The target is the transport-associated OB type 2 domain-containing protein from Vibrio.

Target sequence: MPSFPKTSHSWTVISPRLGLKVIDKSLLEAKQTGVPHDIWNDLFPNLTLETGEKITWSALSINNEEKSIVIEVTKSGRARVNHLPISSNLNIGDTIAFYFGDGLIKIFEWQ

Starting antibody Fv, numbered sequentially along each chain: VH: QITLKESGPTLVKPTQTLTLTCTFSGFSLNTYVIEISWIRQPPGKALEWLASIDKRDVKYYNPSLKSRLTVTKDTSKNQVVLTMTNMDPVDTATYYCARIYGFTIDYWGQGTLVTVSS VL: DIQMTQSPSSLSTSVGDRVTITCRASQDIIFLLAWYQQKPGKAPKLLIYDASKLKSGVASRFSGSGSGTDFTFTISSLQPEDVATYFCQQYFLYPYTFGQGTKLEIK

In silico complex, binder last:
């Protein structure tokens, strides 16, 4: 049986490609989030990155506006997504949803 | 103004290969958020998604038809080409090309009816 | 594949009436659903995306609601120009799939 929902740090994976993230300072101010290794394949089933590698995708904001984003595994082995189109008027502690398509991430409000 | 137009043969014999060209204007296939998609509608039946192609030349195919479909692009001409092999009378349909923005189809071509008969 | 089932298949009603069309997905698609209008001999036109968001330039009498598997499309006050076939479409998983359509007529 599938083991969803799956919680790792501030992420809750509801189903393949669908993750809920609790907004923290890094996401709100730096427009970036780490992606824990134990949920990587759940969110990115078709993407493999080596240490030090990065790739450019797109994201759609809550307002359906496109922005180029960078997905990377750093030289220290940390996986993260950078340049996310996160509105500054969201609040730390709120939950935001991410749908992970192939090449495109959709960001939306979760009820 | 965003437009898409399908061109190609309107009558094809069974077993032949169909080649359709989508020519679009008012945008280019230059961002990751845009795909060009092919959708068909048999007379009196539901729309059926066939294939999509994006800026990266990544291709998505309907699994039920994947062995018969090829989609390619010519970015310099704003064209996307669909090839469908081994045509059969059940493939008679109106074929549309369309623009996907994000995950939704926001503009459609006028469509072209392709009849498959001997 | 995710099957999309629309109800009713056809509908005949009067100008000014409220029209309701439903769409059911064979599995949870969250809200990744669009509604299209197709007039005879014309290509489909996007009206609503993400289940409830009105595309720019679309009349406010059109609306959508729902999430999960059950979705509703509403015309608050039917106008003569709304005679068309209406389709839902899911974009949660490939292959993208469409409802069979609802033909709307004015009696």
């Amino acid at each position: 049986m599938p083991s969803f929902p799956k919680t790792s740090h501030s992420w809750t994976v509801i189903s393949p490609r669908l993750g809920l993230k609790v907004i923290d300072k890094s996401l709100l101010e730096a427009k970036q989030t780490g992606v824990p290794h134990d949920i990587w394949n759940d969110l990115f089933p078709n993407l493999t990155l080596e240490t030090g590698e990065k790739i450019t995708w797109s994201a759609l904001s809550i307002n359906n506006e496109e922005k180029s984003i960078v997905i990377e595994v750093t030289k220290s082995g940390r996986a993260r997504v950078n340049h996310l189109p996160i509105s500054s008027n969201l609040n730390i502690g709120d939950t935001i949803a991410f749908y992970f398509g192939d090449g495109l991430i959709k960001i939306f409000e979760w009820q | 103004q965003i437009t898409l137009k399908e061109s190609g043969p309107t009558l094809v014999k069974p077993t032949q290969t169909l080649t359709l060209t989508c020519t679009f204007s008012g945008f280019s296939l230059n961002t990751y958020v845009i795909e060009i998609s092919w959708i068909r509608q048999p007379p009196g039946k539901a729309l059926e998604w066939l294939a999509s192609i994006d800026k990266r030349d990544v291709k998505y195919y309907n699994p039920s038809l994947k062995s018969r479909l090829t989609v390619t692009k010519d970015t310099s001409k704003n064209q996307v080409v669909l090839t469908m092999t081994n045509m059969d009378p059940v493939d008679t349909a109106t074929y549309y090309c369309a623009r996907i923005y994000g995950f939704t189809i926001d503009y459609w071509g006028q469509g072209t009816l392709v009849t498959v008969s001997s | 594949d995710i099957q999309m089932t629309q109800s009713p298949s056809s509908l005949s009603t009067s100008v000014g009436d409220r029209v309701t069309i439903t769409c059911r997905a064979s599995q949870d698609i969250i809200f990744l659903l669009a509604w299209y209008q197709q007039k005879p001999g014309k290509a489909p036109k996007l009206l609503i995306y993400d289940a409830s968001k009105l595309k720019s330039g679309v009349a406010s009498r059109f609306s959508g609601s729902g999430s999960g598997t059950d979705f509703t499309f509403t015309i608050s006050s039917l106008q003569p120009e709304d005679v068309a076939t209406y389709f839902c479409q899911q974009y949660f998983l490939y292959p993208y799939t469409f409802g069979q359509g609802t033909k709307l007529e004015i009696k």

Every structure and binding effect below is a computational prediction, and none was measured.

## Variant 1: three CDRs

H:Val33→Leu/H:Tyr60→Phe/L:Phe31→Trp was predicted to strongly disfavor binding relative to the starting design (H: and L: mark the heavy and light chains, and target residues have no prefix). H:Val33 had rested against Leu60, Glu66 and Leu104, H:Tyr60 against Asp102, and L:Phe31 against Phe108. The added bulk may have fitted poorly, but no reliable complex emerged to show it.

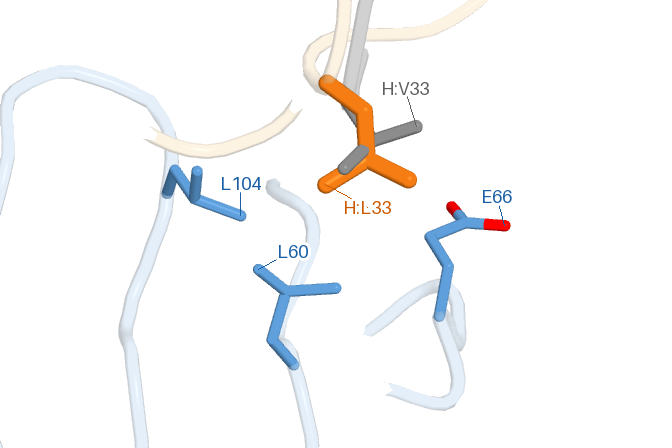
H:Val33→Leu beside Leu60, Glu66 and Leu104, with the old side chain gray, the new one orange and target residues blue. Throughout, dashed lines are the polar contacts of just the one model drawn; the text goes by what most predictions agree on, which may be fewer bonds.

## Variant 2: light position 30

Swapped into the running best, still the starting design, L:Ile30→Val left predicted binding about the same and was not kept. Isoleucine had touched Leu18, while the smaller valine also met Phe108 and Trp110. This hydrophobic patch apparently accepted either branched side chain.

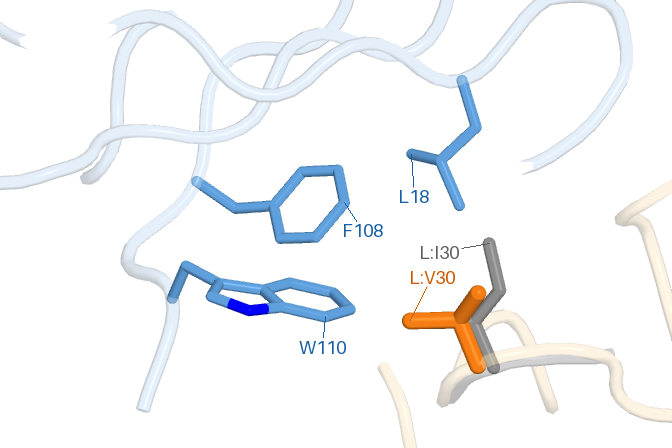
L:Ile30→Val with Leu18, Phe108 and Trp110.

## Variant 3: CDR-H1 and CDR-H2

When H:Thr31→Lys/H:Tyr32→Asp/H:Tyr60→His was made, predicted recognition improved greatly, giving a new running best. H:Tyr32 had lain along the strand from Thr56 to Ser58, whereas aspartate hydrogen-bonded to both the backbone and side chain of Ser58. H:His60 added a hydrogen bond to Asp102, and H:Lys31, like the threonine, only grazed Glu66. Nearby, H:Arg56 moved its hydrogen bond from the backbone of Asp102 to that of Thr56 and settled against Trp57. Better polar pairing probably helped, though no swap was tested alone.

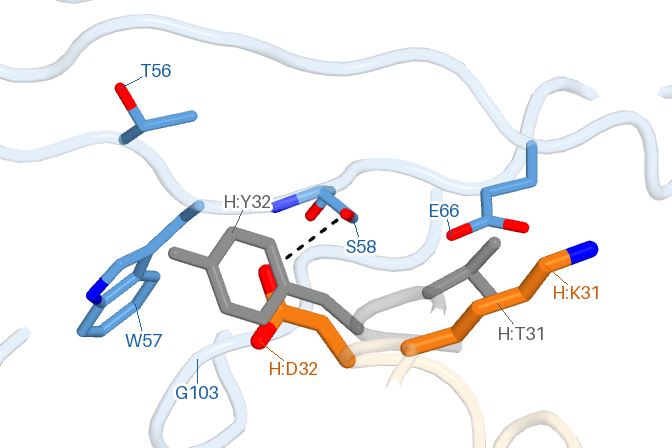
H:Tyr32→Asp/H:Thr31→Lys with Thr56, Trp57, Ser58, Glu66 and Gly103.

## Variant 4: CDR-H1 and the light chain

With H:Lys31→Thr/H:Asp32→Tyr/L:Ser52→Asp/L:Phe92→Tyr in place, modelled engagement was far worse than for the running best. H:Thr31 hydrogen-bonded to Glu66, H:Tyr32 to the Thr56 backbone and L:Tyr92 to Ser15, while L:Asp52 stayed off the interface. Those bonds apparently could not make up for losing the Ser58 bonds, the hold of H:Arg56 on Thr56 and Trp57, and the contact of L:Phe92 with Leu18.

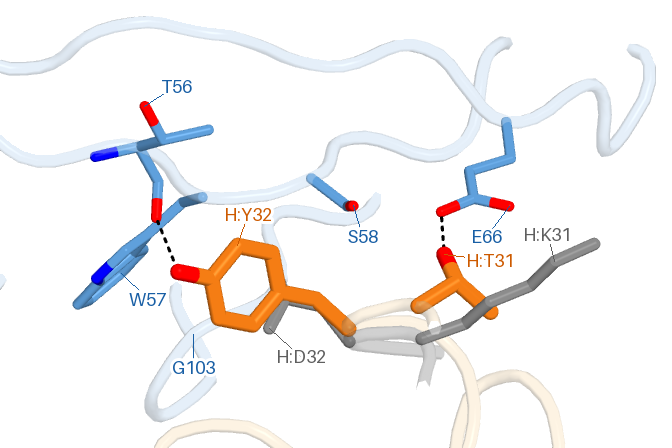
H:Asp32→Tyr/H:Lys31→Thr with Thr56, Trp57, Ser58, Glu66 and Gly103.

## Variant 5: hydrophobic positions

For the H:Phe103→Trp/L:Ile30→Trp/L:Leu93→Val variant, the interface was predicted to bind far worse. H:Phe103 had nestled among Tyr99, Gly101, Leu104 and Lys106, and L:Ile30 among Leu18, Phe108 and Trp110, while L:Leu93 only brushed Tyr99. Tryptophan may have been too large for one or both sites, but the variant could not be placed with confidence.

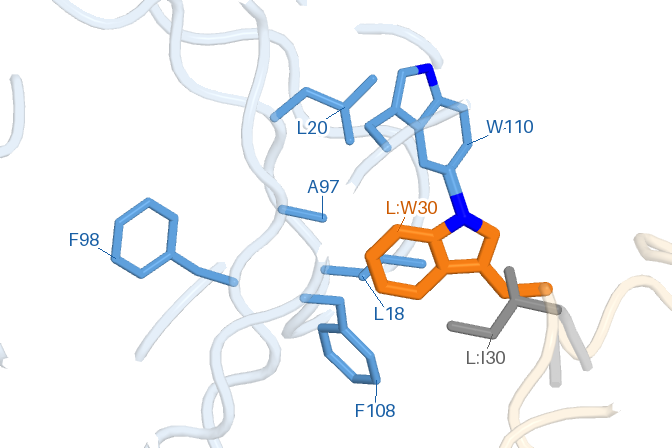
L:Ile30→Trp with surrounding residues including Leu18, Phe108 and Trp110.

## Variant 6: light position 94

L:Tyr94→Trp in CDR-L3 was predicted to favor binding and joined the running best. Tyrosine had made no lasting contact, but tryptophan reached Arg17 in a target loop. A broad indole ring suits arginine's flat, charged group, which plausibly explains the gain.

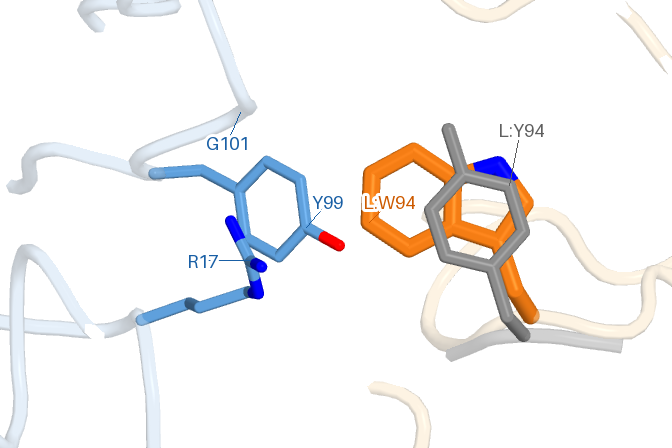
L:Tyr94→Trp with Arg17, Tyr99 and Gly101.

## Variant 7: CDR-H2 and CDR-L3

Introduced into the running best, H:Asp54→Asn/H:Val58→Ile/L:Phe92→Leu hardly altered predicted binding and was not kept. Both heavy positions had only skimmed Asp102; now asparagine bonded to its backbone and isoleucine leaned against it. L:Leu92 preserved the contacts with Leu18 and Tyr99, including a main-chain hydrogen bond to the latter. Lost packing of L:Ile30 with Phe108 and L:Leu32 with Lys106 may have offset the gains.

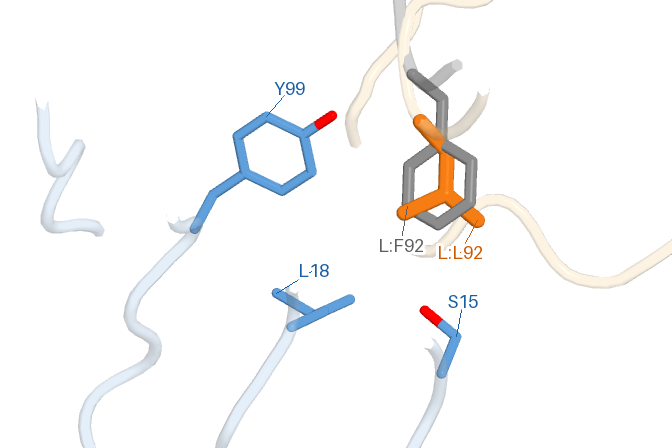
L:Phe92→Leu with Ser15, Leu18 and Tyr99.

## Variant 8: CDR-H3 and CDR-L1

Once H:Tyr101→Phe/H:Phe103→Asp/L:Leu32→Asp was made, computed recognition deteriorated sharply, leaving no trustworthy pose. H:Tyr101 had scarcely met Asn64, but H:Phe103 and L:Leu32 had both covered Tyr99 and Lys106. Despite that lysine's positive charge, the patch probably needs nonpolar cover, and aspartates are costly to bury.

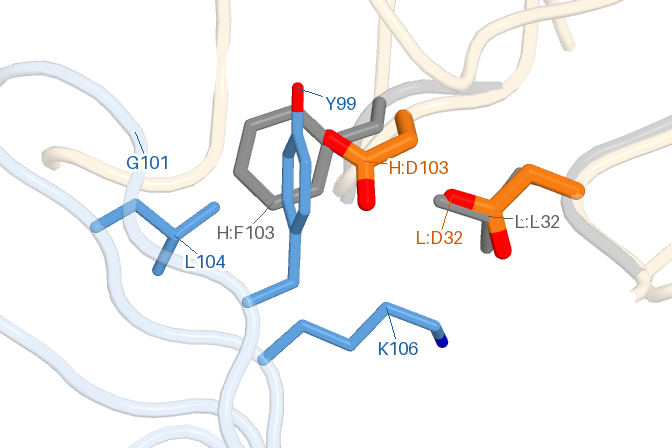
H:Phe103→Asp/L:Leu32→Asp laid onto the earlier design's pose, with Tyr99, Gly101, Leu104 and Lys106.

## Variant 9: heavy position 33

With H:Val33→Lys in place, the target was predicted to be engaged far worse than by the running best. Lysine kept valine's contacts with Leu60, Glu66 and Leu104 and added a main-chain hydrogen bond to Glu66. However, H:Asp32 now sat close to the likewise negative Glu66. Repulsion is possible, but the contacts do not clearly explain so large a drop.

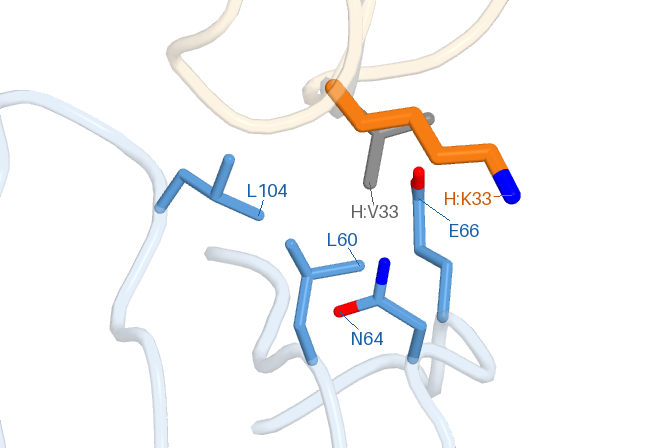
H:Val33→Lys with Leu60, Asn64, Glu66 and Leu104.

## Variant 10: both CDR1 loops and CDR-H3

The H:Asp32→Leu/H:Gly102→Leu/L:Leu32→Phe variant was expected to bind far worse and had no dependable pose. Leucine cannot reproduce aspartate's side-chain hydrogen bonding to Ser58. The other swaps may have caused crowding, since H:Gly102 had lain just beside Leu60 and Leu104, and L:Leu32 against Tyr99 and Lys106.

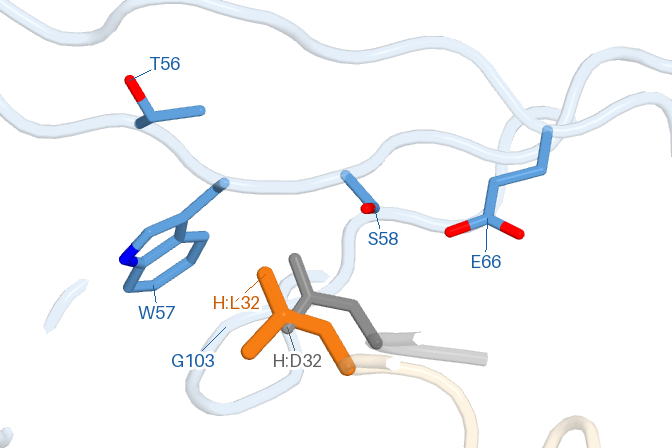
H:Asp32→Leu with Thr56, Trp57, Ser58, Glu66 and Gly103.

## Variant 11: heavy positions 32, 33 and 60

H:Asp32→Leu/H:Val33→His/H:His60→Lys strongly disfavored predicted binding. H:Leu32 rested on Trp57 instead of bonding to Ser58, H:His33 lost touch with Leu60, and H:Lys60 gave up the hydrogen bond to Asp102 despite its complementary charge. L:Trp94 also left Arg17. These losses probably acted together.

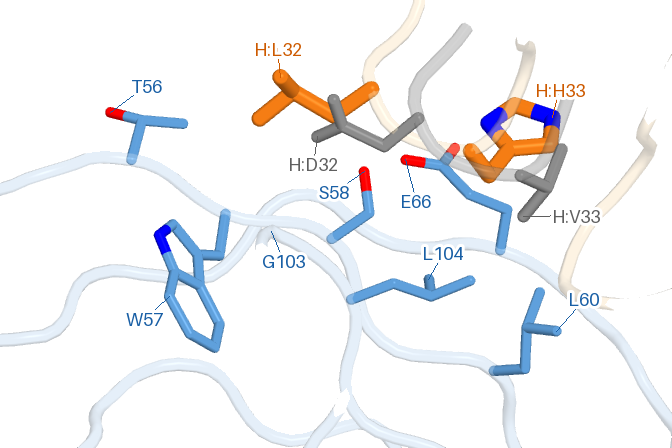
H:Asp32→Leu/H:Val33→His with residues including Trp57, Ser58, Leu60, Glu66 and Leu104.

## Variant 12: light position 93

Swapped into the running best, L:Leu93→Tyr impaired modelled binding. Leucine had made only glancing contact with Tyr99, whereas tyrosine lay against Arg17, already the partner of L:Trp94. The contacts do not explain the decline.

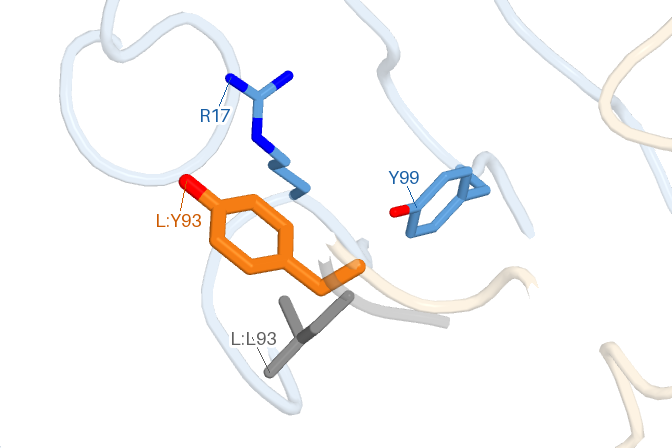
L:Leu93→Tyr with Arg17 and Tyr99.

## Variant 13: CDR-H1 and both CDR3 loops

When H:Lys31→Ala/H:Phe103→Leu/L:Phe92→Tyr was made, predicted recognition fell steeply. Alanine loosened the contact with Glu66, and H:Leu103 kept Tyr99 and Leu104 but no longer reached Gly101 or Lys106. L:Tyr92 again traded Leu18 for a hydrogen bond to Ser15. As in variant 4, the bonds from H:Asp32 to Ser58 and from H:Arg56 to Thr56 vanished, suggesting that the grip on this strand matters.

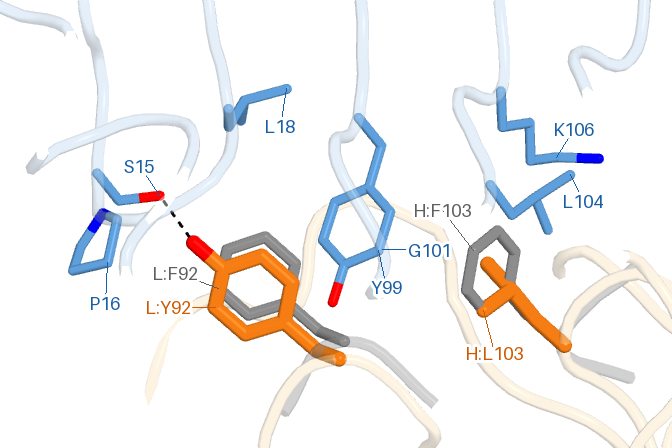
L:Phe92→Tyr/H:Phe103→Leu with residues including Ser15, Leu18, Tyr99, Gly101, Leu104 and Lys106.

## Variant 14: heavy position 104

With H:Thr104→Ile in place, the target was predicted to be engaged about as well as by the running best, so threonine stayed. Neither side chain made a persistent target contact, presumably leaving the extra hydrophobicity nothing to work on.

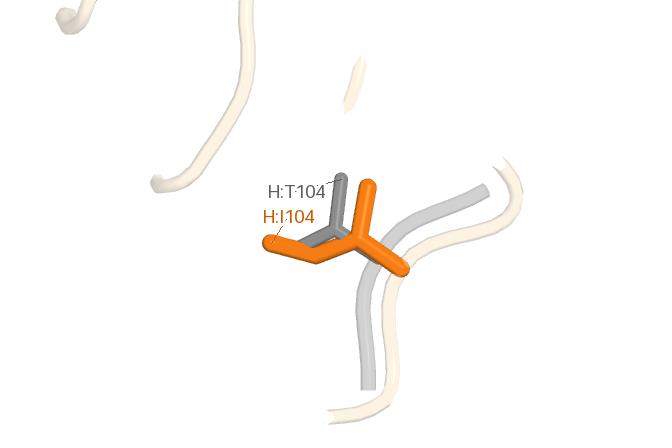
H:Thr104→Ile, with no target residue close enough to draw.

## Variant 15: two swaps per chain

For H:Val33→Lys/H:Val58→Ile/L:Ile30→Val/L:Phe92→Leu, the interface was predicted to bind better, and this became the running best. H:Lys33 left Leu104, kept Leu60 and Glu66, and hydrogen-bonded to the Asn64 backbone, which it had not done in variant 9. H:Ile58 met Asp102, L:Val30 sat against Ile14 and Trp110, and L:Leu92 against Ser15 and Tyr99. Lys106 gained a bond to the H:Gly102 backbone but lost its salt bridge with L:Asp50.

H:Asp32 lost its bond to the Ser58 backbone and again lay near Glu66, so that charge pairing alone seems unlikely to explain variant 9. The lysine had been harmful by itself, and its companions had appeared in neutral variants, which suggests that the swaps depended on one another.

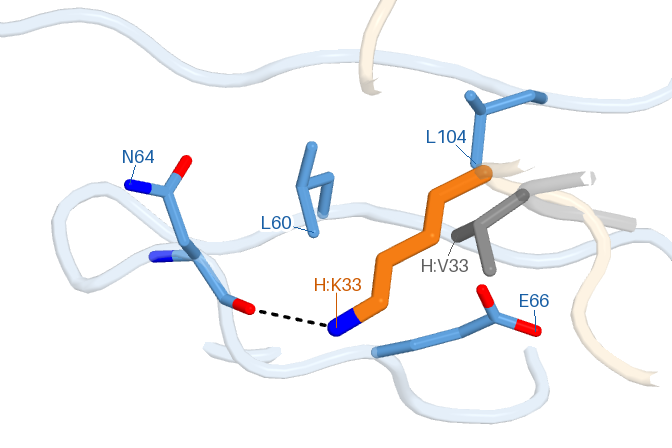
H:Val33→Lys with Leu60, Asn64, Glu66 and Leu104.

## Variant 16: the CDR2 and CDR3 loops

H:Arg56→His/H:Gly102→Leu/L:Asp50→Phe/L:Leu92→Met was computed to disfavor binding heavily, and no credible complex emerged. Histidine probably lacked arginine's reach to Thr56 and Trp57, and leucine may have crowded the spot where glycine bonded to Lys106. L:Asp50 had only skirted Lys106 and Phe108, while L:Leu92 had held Ser15 and Tyr99. No single swap can be blamed.

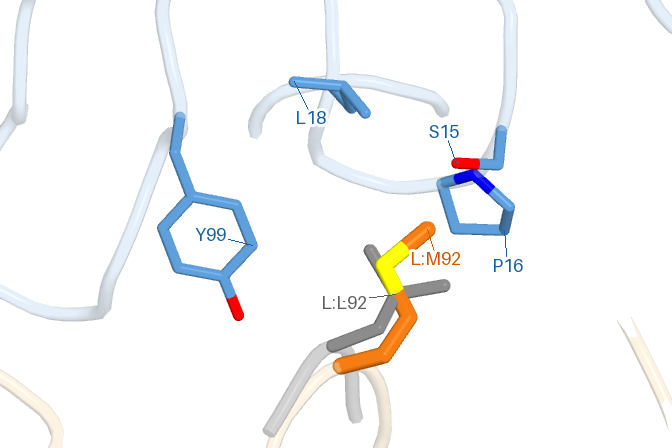
L:Leu92→Met with Ser15, Pro16, Leu18 and Tyr99.

## What the predictions favor

The overall best was variant 15, which also carried the swaps from variants 3 and 6 and was predicted to bind far better than the starting design.

Its sequence: VH: QITLKESGPTLVKPTQTLTLTCTFSGFSLNKDKIEISWIRQPPGKALEWLASIDKRDIKHYNPSLKSRLTVTKDTSKNQVVLTMTNMDPVDTATYYCARIYGFTIDYWGQGTLVTVSS VL: DIQMTQSPSSLSTSVGDRVTITCRASQDIVFLLAWYQQKPGKAPKLLIYDASKLKSGVASRFSGSGSGTDFTFTISSLQPEDVATYFCQQYLLWPYTFGQGTKLEIK

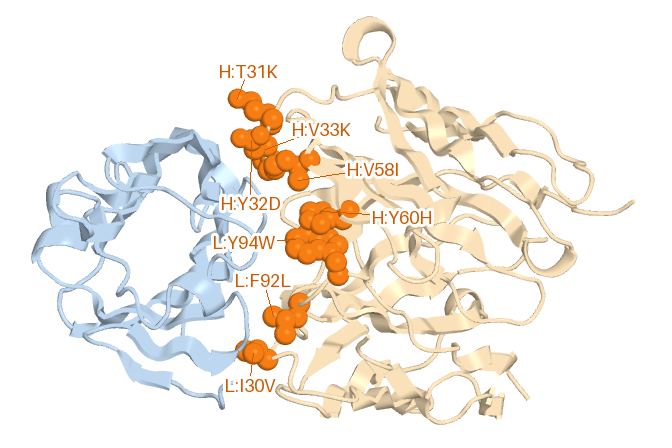
The final complex, with the target pale blue, the binder pale orange and side chains that differ from the start as orange spheres.

The predictions favor polar partners along the target's Thr56 to Ser58 strand, namely a short acceptor at H:Asp32 and a long donor at H:Arg56, with H:His60 bonding to Asp102. Around Tyr99 they favor nonpolar cover from H:Phe103, L:Leu32 and leucine or phenylalanine at L:92. Near Phe108 and Trp110 they favor L:Phe31 beside a modest branched residue at L:30, and against Arg17 they favor L:Trp94, the only gain traced to a single swap. H:Lys33 was favored only alongside its companion swaps.

They argue against aspartates facing Tyr99, hydrophobic replacements for H:Asp32, resizing H:Phe103, bulk at H:Gly102 or L:30, and tyrosine at L:92 or L:93. Apart from L:93, those warnings come from combined swaps and are less certain individually.